# Notebook: a nanobody against an ABC transporter domain

## The two chains

The target is an ABC transporter domain-containing protein, and the sequence used may be one domain of it. The binder is a nanobody, a single antibody domain that reaches its target mainly through three loops, CDR1 to CDR3.

Target sequence: MASALVELKNIDLTLGQGASRVHVLKNLSLSIAKGETVGIIGPSGSGKSTLLMVLAGLEKVDQGEVLINHERLDTMKEDTAAVFRGKNIGIVFQSFHLIPNMTALENTAVPLELAGRKDAFDVARQELKAVGLEHRLHHYPGTLSGGEQQRVAIARALAPNPHILVADEPTGNLDAATGAAVAELIFQRAHERGLTTILVTHDLNLAAQCDRQIHVRNGEVQENAFSDQSVLKSDNQNKTVTHHKN

Starting binder sequence: QVQLVETGGGLVQTGGSLRLSCKASGRTSSISIMGWFRQAPGKERDFVAKIRLRIDIITYADSVKGRFTISRDNASNMVYLLMNNLKPEDTAVYYCAANAVEEDEEGELVIKIYWGQGTQVTVSS

The predicted pose of the binder on its target:
Amino acid sequence: MASALVELKNIDLTLGQGASRVHVLKNLSLSIAKGETVGIIGPSGSGKSTLLMVLAGLEKVDQGEVLINHERLDTMKEDTAAVFRGKNIGIVFQSFHLIPNMTALENTAVPLELAGRKDAFDVARQELKAVGLEHRLHHYPGTLSGGEQQRVAIARALAPNPHILVADEPTGNLDAATGAAVAELIFQRAHERGLTTILVTHDLNLAAQCDRQIHVRNGEVQENAFSDQSVLKSDNQNKTVTHHKN
Amino acid sequence: QVQLVETGGGLVQTGGSLRLSCKASGRTSSISIMGWFRQAPGKERDFVAKIRLRIDIITYADSVKGRFTISRDNASNMVYLLMNNLKPEDTAVYYCAANAVEEDEEGELVIKIYWGQGTQVTVSS
Repeated sequence: MASALVELKNIDLTLGQGASRVHVLKNLSLSIAKGETVGIIGPSGSGKSTLLMVLAGLEKVDQGEVLINHERLDTMKEDTAAVFRGKNIGIVFQSFHLIPNMTALENTAVPLELAGRKDAFDVARQELKAVGLEHRLHHYPGTLSGGEQQRVAIARALAPNPHILVADEPTGNLDAATGAAVAELIFQRAHERGLTTILVTHDLNLAAQCDRQIHVRNGEVQENAFSDQSVLKSDNQNKTVTHHKN
Repeated sequence: QVQLVETGGGLVQTGGSLRLSCKASGRTSSISIMGWFRQAPGKERDFVAKIRLRIDIITYADSVKGRFTISRDNASNMVYLLMNNLKPEDTAVYYCAANAVEEDEEGELVIKIYWGQGTQVTVSS
């Protein structure tokens, strides 16, 4: 396996309380290489968002191993895990999650300020320029369009210079044209930085732009990889790769 | 639904150049990525180069970076691979590939990878 940056090994996760408990991830294994872009797709209720939360280090698993940047995240105490997430993982959410009483500049600087960086605002300014918002630095989220809010969220996610970008339905609250522009920005920024990118979406046109697609169904994964043809040793012409392999 | 046809393979001396072409036909508007792979005798099929058609992001395998250039012509649905400074280890069958969004027989959207039949490139010492 090429230099894997993310590894999930035999993950089990049950969510809910009492009679409403659901076994959401079922003996799930997954490996993502450094610099790879991966689209995670599947039907509603398949476990996509839960898988993303595990990959983002925001959800503890019941069984199995979670390795990110060669570190066992599944064994970290919460204080250590929080520092690890802040340094290594940038997260973009469908609902932006901007702080409404902070400007675009202030929102983008938050993760750097929490890390004690003295250059937080200089870095935040450069990240906002890189997403085309140098003219919006002092605007509050309520005066920004949805596309502009998502660009702020992308700048915030990238400001700490993470190893991994995780995006949960990043175009889901945007119209088609605006969503396409935001998606292009994500792919361009990821390419420029050699950034490992994990994108959860129901939009197959967006997922098809990733290096690899991972289908989640009933808490299990299957994969289709543009660059992976080892599955076809016996019949490799005009076939779709549908199974995950280690 | 998508058909890919490669041309331009052949025999060339070490240090020489070739340009491969790939013509896509059928439901080409559904294609998101096109690229080139190669398979030497007895080896697995290896990635060579790809281009994301919407935003022209190009990626090369390390072994060909600086020697090979992928490009495209949107009007004709053509993708090209210009191969310069060819080496004997570049000898392989070169395949064009495309990643497209389609409906399966049950009407569900799927992402499918299409392959051409391949074209032989032989680099003599």

Residues are numbered sequentially along each chain as shown, not by an antibody scheme. Both the structures and the binding outcomes below are computed from models of the two proteins together; none is measured.

## The site

The target surface mixes greasy and polar patches. Helices supply Glu184, Phe187, Gln188, His191, Leu204, Asn205, Ala207, Ala208 and Gln209; strands add Thr37, Gln213 and Asn224; loops bring Asp211 and the run from Phe226 to Leu232.

In the starting model, binder CDR2 carries the charged contacts. Lys50 and Arg52 form salt bridges with target Asp211, and Arg54 forms one with Glu184. Nearby, binder Ile55 and Ile57 lie against Phe187. In CDR3, Ile111 rests in a greasy patch around Leu204, Ala207 and Ala208, while Asn99 hydrogen-bonds to the backbone of Ala208. Binder Ile33, Phe37, Ala97 and Ile113 gather around target Phe226.

## CDR1 beside Ala208

The first step combines Ser32→Leu/Ile57→Tyr/Ala97→Thr. Binder Ser32 hydrogen-bonds to the backbone of target Ala208 and sits against that residue. Ile57 touches Phe187, Gln188 and His191, and Ala97 touches Phe226.

The prediction is that these changes render the binder far less sticky toward the target. The starting design remains the current lead. The model finds no reliable placement for the variant, so no new contacts can be read. Leucine cannot replace serine's hydrogen bond, but with three changes together the cause stays open.

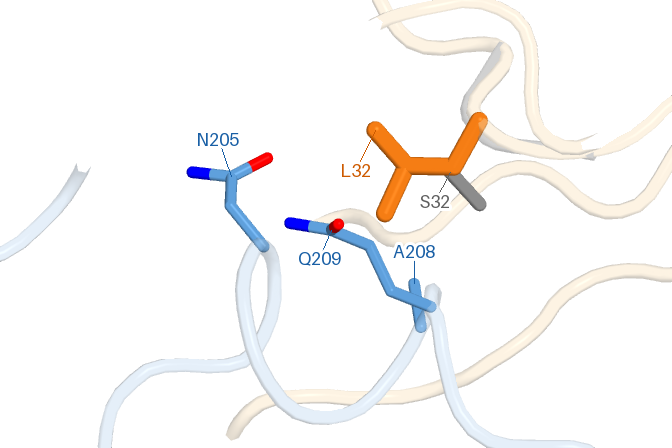
Close-up of Ser32→Leu laid onto the earlier design's pose, with the old side chain gray, the new one orange, and target residues Asn205, Ala208 and Gln209 blue. Dashes in these pictures mark polar contacts in a single prediction; a bond that most other predictions lack is treated as absent in the text.

The next step tries Ser32→Ala alone, at the same hydrogen bond and the same contact with Ala208.

The predicted interaction between the target and this variant is essentially unaffected, and the current lead stays as it was. Alanine gives up the hydrogen bond but still rests on Ala208 and also meets Gln209. A small side chain probably suits this close contact, with or without the hydroxyl.

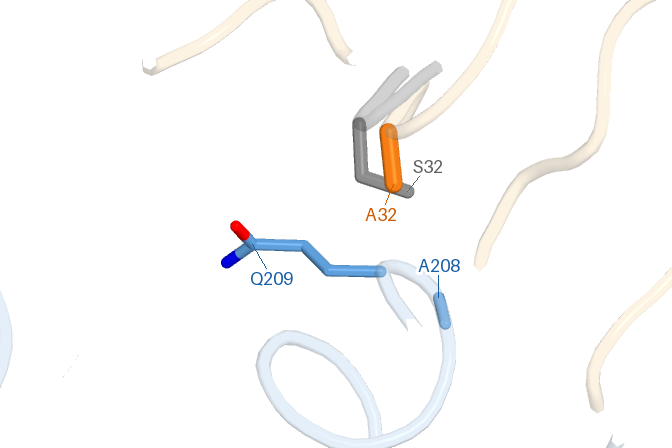
Close-up of Ser32→Ala beside target residues Ala208 and Gln209.

## CDR2 and CDR3 around Asp211 and Phe226

This step makes Arg52→Lys/Asn99→Gln/Glu102→Val. Binder Arg52 hydrogen-bonds to target Thr37 and to the backbone of Gln209, and pairs with Asp211. Asn99 hydrogen-bonds to the backbone of Ala208 and lies against Phe226. Glu102 has no lasting contact with the target.

If these changes are introduced into the binder, binding to the target is predicted to improve. All three are carried forward in the new current lead. Lys52 and Gln99 keep every listed contact of the residues they replace, and Val102 still makes none. Ile33 loses its touch on Gln209, and Leu109 its touch on Leu204. The contacts therefore explain why little is lost, but not why the design gains.

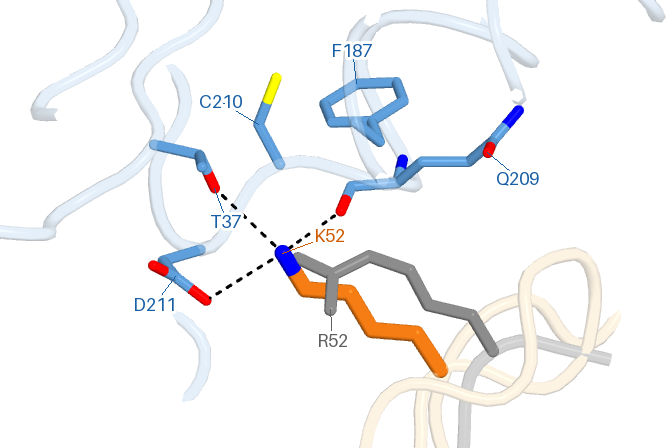
Close-up of Arg52→Lys with target residues Thr37, Phe187, Gln209, Cys210 and Asp211.

From this lead, the next step makes Ile33→Thr/Ile111→Phe/Ile113→Ala. Binder Ile33 and Ile113 both rest on target Phe226; Ile111 covers Leu204, Ala207, Ala208 and Gln213.

The variant shows far poorer predicted binding, and the current lead is kept. Again the model cannot settle the binder on the site. Phenylalanine's bulk may not fit where Ile111 sits, but the three changes cannot be separated.

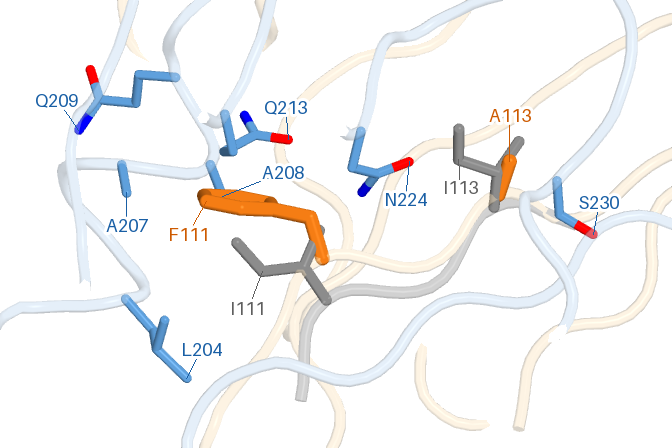
Close-up of Ile111→Phe and Ile113→Ala laid onto the earlier design's pose, with target residues including Leu204, Ala207, Ala208, Gln213 and Asn224.

Next comes Arg54→Ser/Glu108→Tyr. In the current lead, binder Arg54 lies against target Gln209 and no longer pairs with Glu184. Glu108 has no lasting contact.

With these changes, this binder is predicted to grip the target about the same, so the lead does not move. Ser54 hydrogen-bonds to Gln209, Tyr108 finds no lasting contact, and Val110 loses its touch on Thr242. A short polar side chain can apparently serve beside polar Gln209 as well as a long charged one.

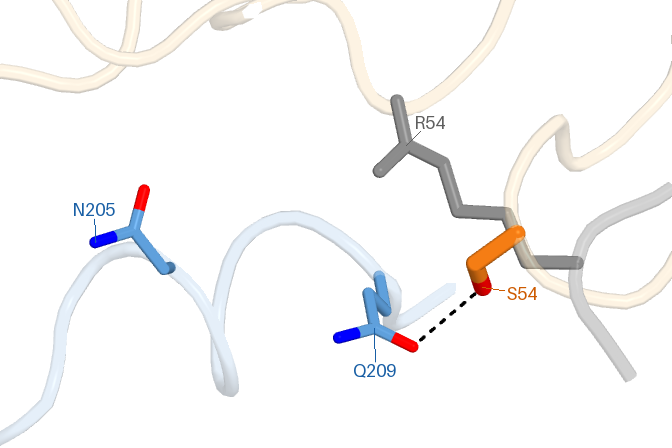
Close-up of Arg54→Ser with target residues Asn205 and Gln209.

## The greasy patches at Phe187 and Leu204

This step pairs Ile55→Tyr/Ile111→Thr. Binder Ile55 contacts target Glu184 and Phe187, and Ile111 covers Leu204, Ala207, Ala208 and Gln213.

The pair is predicted to render the binder less sticky toward the target, and the current lead stands. The binder settles in a different pose. Tyr55 only grazes Phe187, while Thr111 keeps Gln213 alone. Threonine is smaller and more polar than isoleucine, a likely poor match for the greasy patch, though Tyr55 may share the blame.

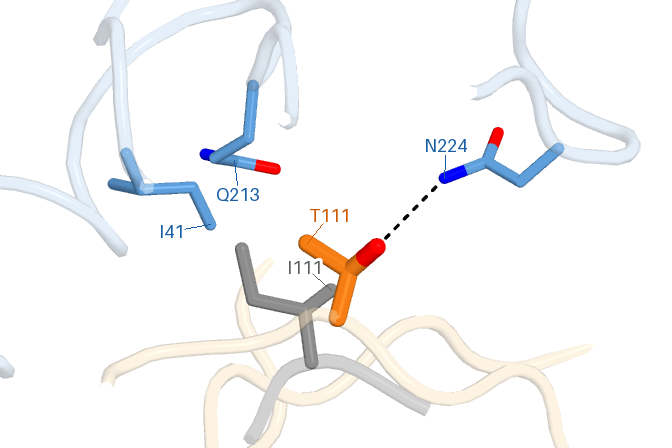
Close-up of Ile111→Thr, with the old binder laid onto the new pose and target residues Ile41, Gln213 and Asn224 drawn.

The following step joins Ser32→Trp/Glu108→Asp/Ile111→Gln. Ser32 has its hydrogen bond to the Ala208 backbone, Glu108 touches nothing lastingly, and Ile111 fills the same patch as before.

The predicted interaction between the target and this variant suffers badly, and the lead is unchanged. No dependable pose emerges. Polar glutamine is a doubtful partner for Leu204 and the alanines, but bulky Trp32 arrives with it, so neither can be singled out.

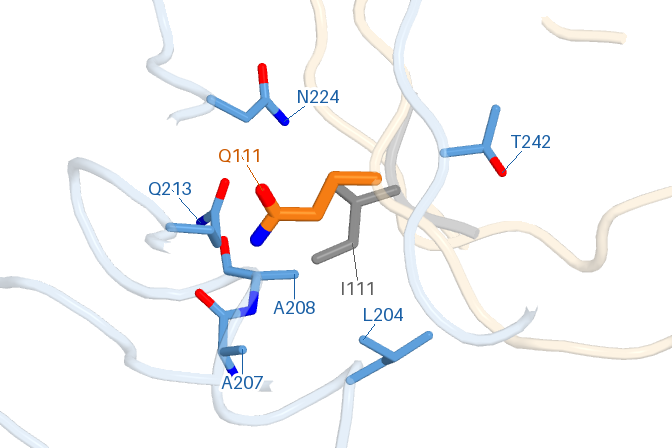
Close-up of Ile111→Gln laid onto the earlier design's pose, with target residues including Leu204, Ala207, Ala208 and Gln213.

Now Ser32→Ala returns, joined by Leu53→Val. Ser32 still hydrogen-bonds to the backbone of Ala208, and Leu53 has no lasting target contact.

If both changes are introduced into the binder, binding to the target is predicted to improve. Ala32 and Val53 join Lys52, Gln99 and Val102 in the new current lead. Ala32 rests on Ala208 and Gln209, while Val53 still touches nothing lastingly. Arg54 loses contact with Gln209, and Val110 with Thr242. The contacts do not account for the gain, and the pair leaves its source unresolved.

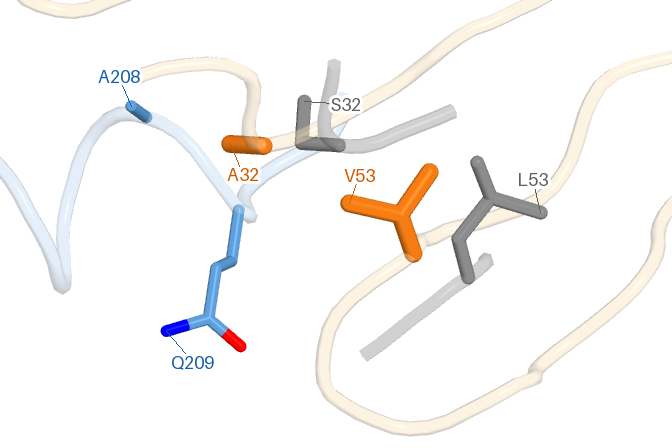
Close-up of Ser32→Ala and Leu53→Val with target residues Ala208 and Gln209.

## The edges: Gln209 and Phe226

The next change is Arg54→His, at a position where the current lead's arginine only brushes target Gln209.

The variant shows unchanged predicted binding, and the lead is retained. His54 makes no lasting contact, and neighboring Lys52 stops resting on Gln209. Arg54 probably has too little contact here for its loss to matter.

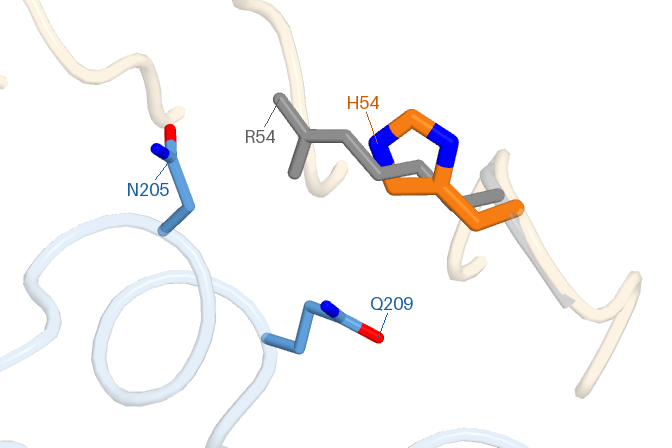
Close-up of Arg54→His with target residues Asn205 and Gln209.

The next step takes Ile113→Ser, where the isoleucine lies against target Phe226.

With this change, the binder is predicted to grip the target about the same, and the lead stays put. Ser113 has only light contact with Phe226, Asn238 and Lys239. Its polarity may suit the last two, which could offset the lost greasy contact.

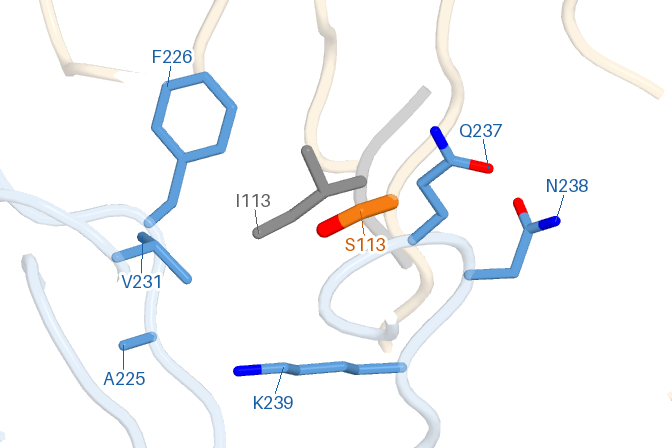
Close-up of Ile113→Ser with target residues including Phe226, Asn238 and Lys239.

## Lys50 and Ile111

This step combines Lys50→Arg/Ile111→Val. Binder Lys50 pairs with target Asp211, lies against Phe226 and Ser227, and hydrogen-bonds to Ser227. Ile111 covers Leu204, Ala207, Ala208 and Gln213.

The two changes are predicted to render the binder less sticky toward the target, so neither is kept. Arg50 retains the salt bridge and the Phe226 contact but loses Ser227. Val111 keeps Ala208 and Gln213, and its backbone gains a hydrogen bond to Asn224, but Leu204 and Ala207 are lost. Valine's smaller greasy surface may contribute; the pair does not show how much.

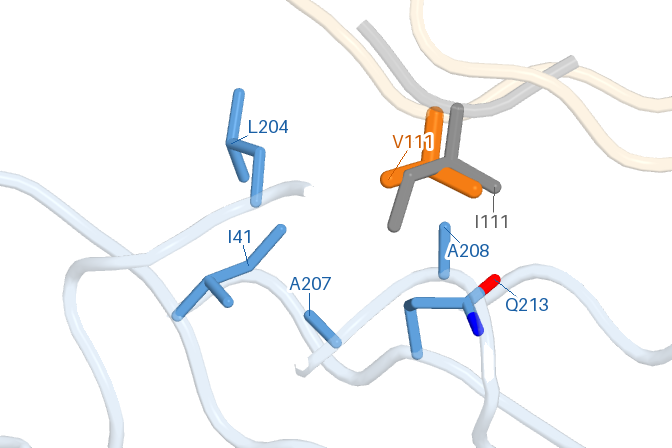
Close-up of Ile111→Val with target residues Ile41, Leu204, Ala207, Ala208 and Gln213.

## CDR2 from Glu184 to Asp211

Here the change is Ile55→Thr. The isoleucine touches target Glu184 and Phe187.

The predicted interaction between the target and this variant benefits, and Thr55 enters the new current lead. The pose shifts: Thr55 keeps Glu184 but leaves Phe187, Phe37 reaches Gln229, and Arg54 regains Gln209 as Lys52 loses its packing there. A small polar side chain is probably more at ease beside charged Glu184.

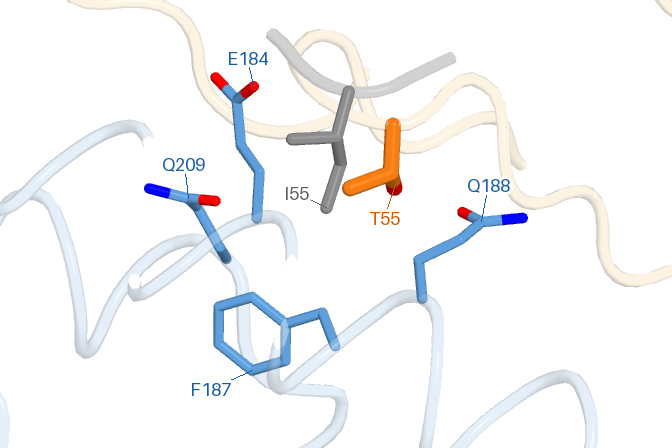
Close-up of Ile55→Thr with target residues Glu184, Phe187, Gln188 and Gln209.

Two positions along, the next step makes Ile57→Val. The isoleucine touches target Phe187 and His191.

If this change is introduced into the binder, binding to the target is predicted to weaken greatly, and Ile57 stays. Val57 keeps His191 but loses Phe187, and Arg54 and Thr55 both come away from Glu184. Valine is shorter, and probably covers too little of Phe187.

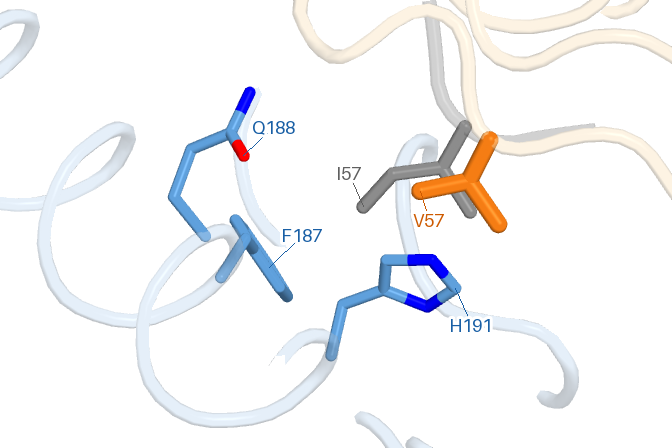
Close-up of Ile57→Val with target residues Phe187, Gln188 and His191.

The next step puts Lys52→Arg into the current lead. Lys52 hydrogen-bonds to target Thr37 and the Gln209 backbone, and pairs with Asp211.

The variant shows poorer predicted binding, and Lys52 is kept. Arg52 holds Gln209 and Asp211 but loses Thr37. The pose shifts, bringing Ile33 to Gln209 and Ile57 to Gln188, while Phe37 leaves Gln229 and Lys50 loses its hydrogen bond to Ser227. Since the charge is unchanged, arginine's larger size is the likelier problem.

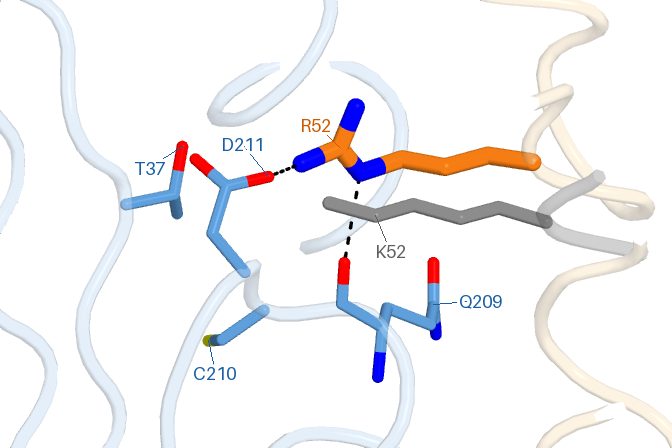
Close-up of Lys52→Arg with target residues Thr37, Gln209, Cys210 and Asp211.

## The assembled interface

The overall best design is the lead carrying Ala32, Lys52, Val53, Thr55, Gln99 and Val102. It is predicted to bind far better than the start, in a confidently modeled pose.

Final binder sequence: QVQLVETGGGLVQTGGSLRLSCKASGRTSSIAIMGWFRQAPGKERDFVAKIKVRTDIITYADSVKGRFTISRDNASNMVYLLMNNLKPEDTAVYYCAAQAVVEDEEGELVIKIYWGQGTQVTVSS

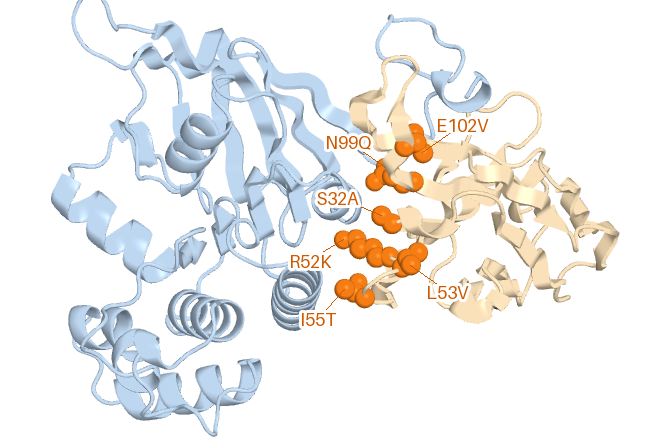
The whole final complex, with the target pale blue, the binder pale orange, and the side chains that differ from the start shown as orange spheres.

## What this target wants from a binder

The predictions favor lysines at binder positions 50 and 52, facing target Asp211. Lys52 is the better supported, since arginine alone is predicted to be worse in the final lead; Arg50 was tried only alongside Val111.

They also favor isoleucine at 57, against Phe187 and His191, where even valine costs a great deal. Isoleucine looks best at 111, over Leu204 and the alanines: phenylalanine, threonine, glutamine and valine all appear in weakened variants, though never alone. At 55, small polar threonine is preferred beside Glu184.

Position 32 favors something small near Ala208; leucine and tryptophan occur only in failing combinations. Glutamine at 99 keeps the hydrogen bond to the Ala208 backbone, but its own share of the gain is unknown, as are those of Val53 and Val102. Positions 54 and 113 look forgiving: serine is tolerated at both, and histidine at 54.

What to avoid, on these predictions, is trimming Ile57, enlarging Lys52 to arginine, or disturbing Ile111 without a strong reason.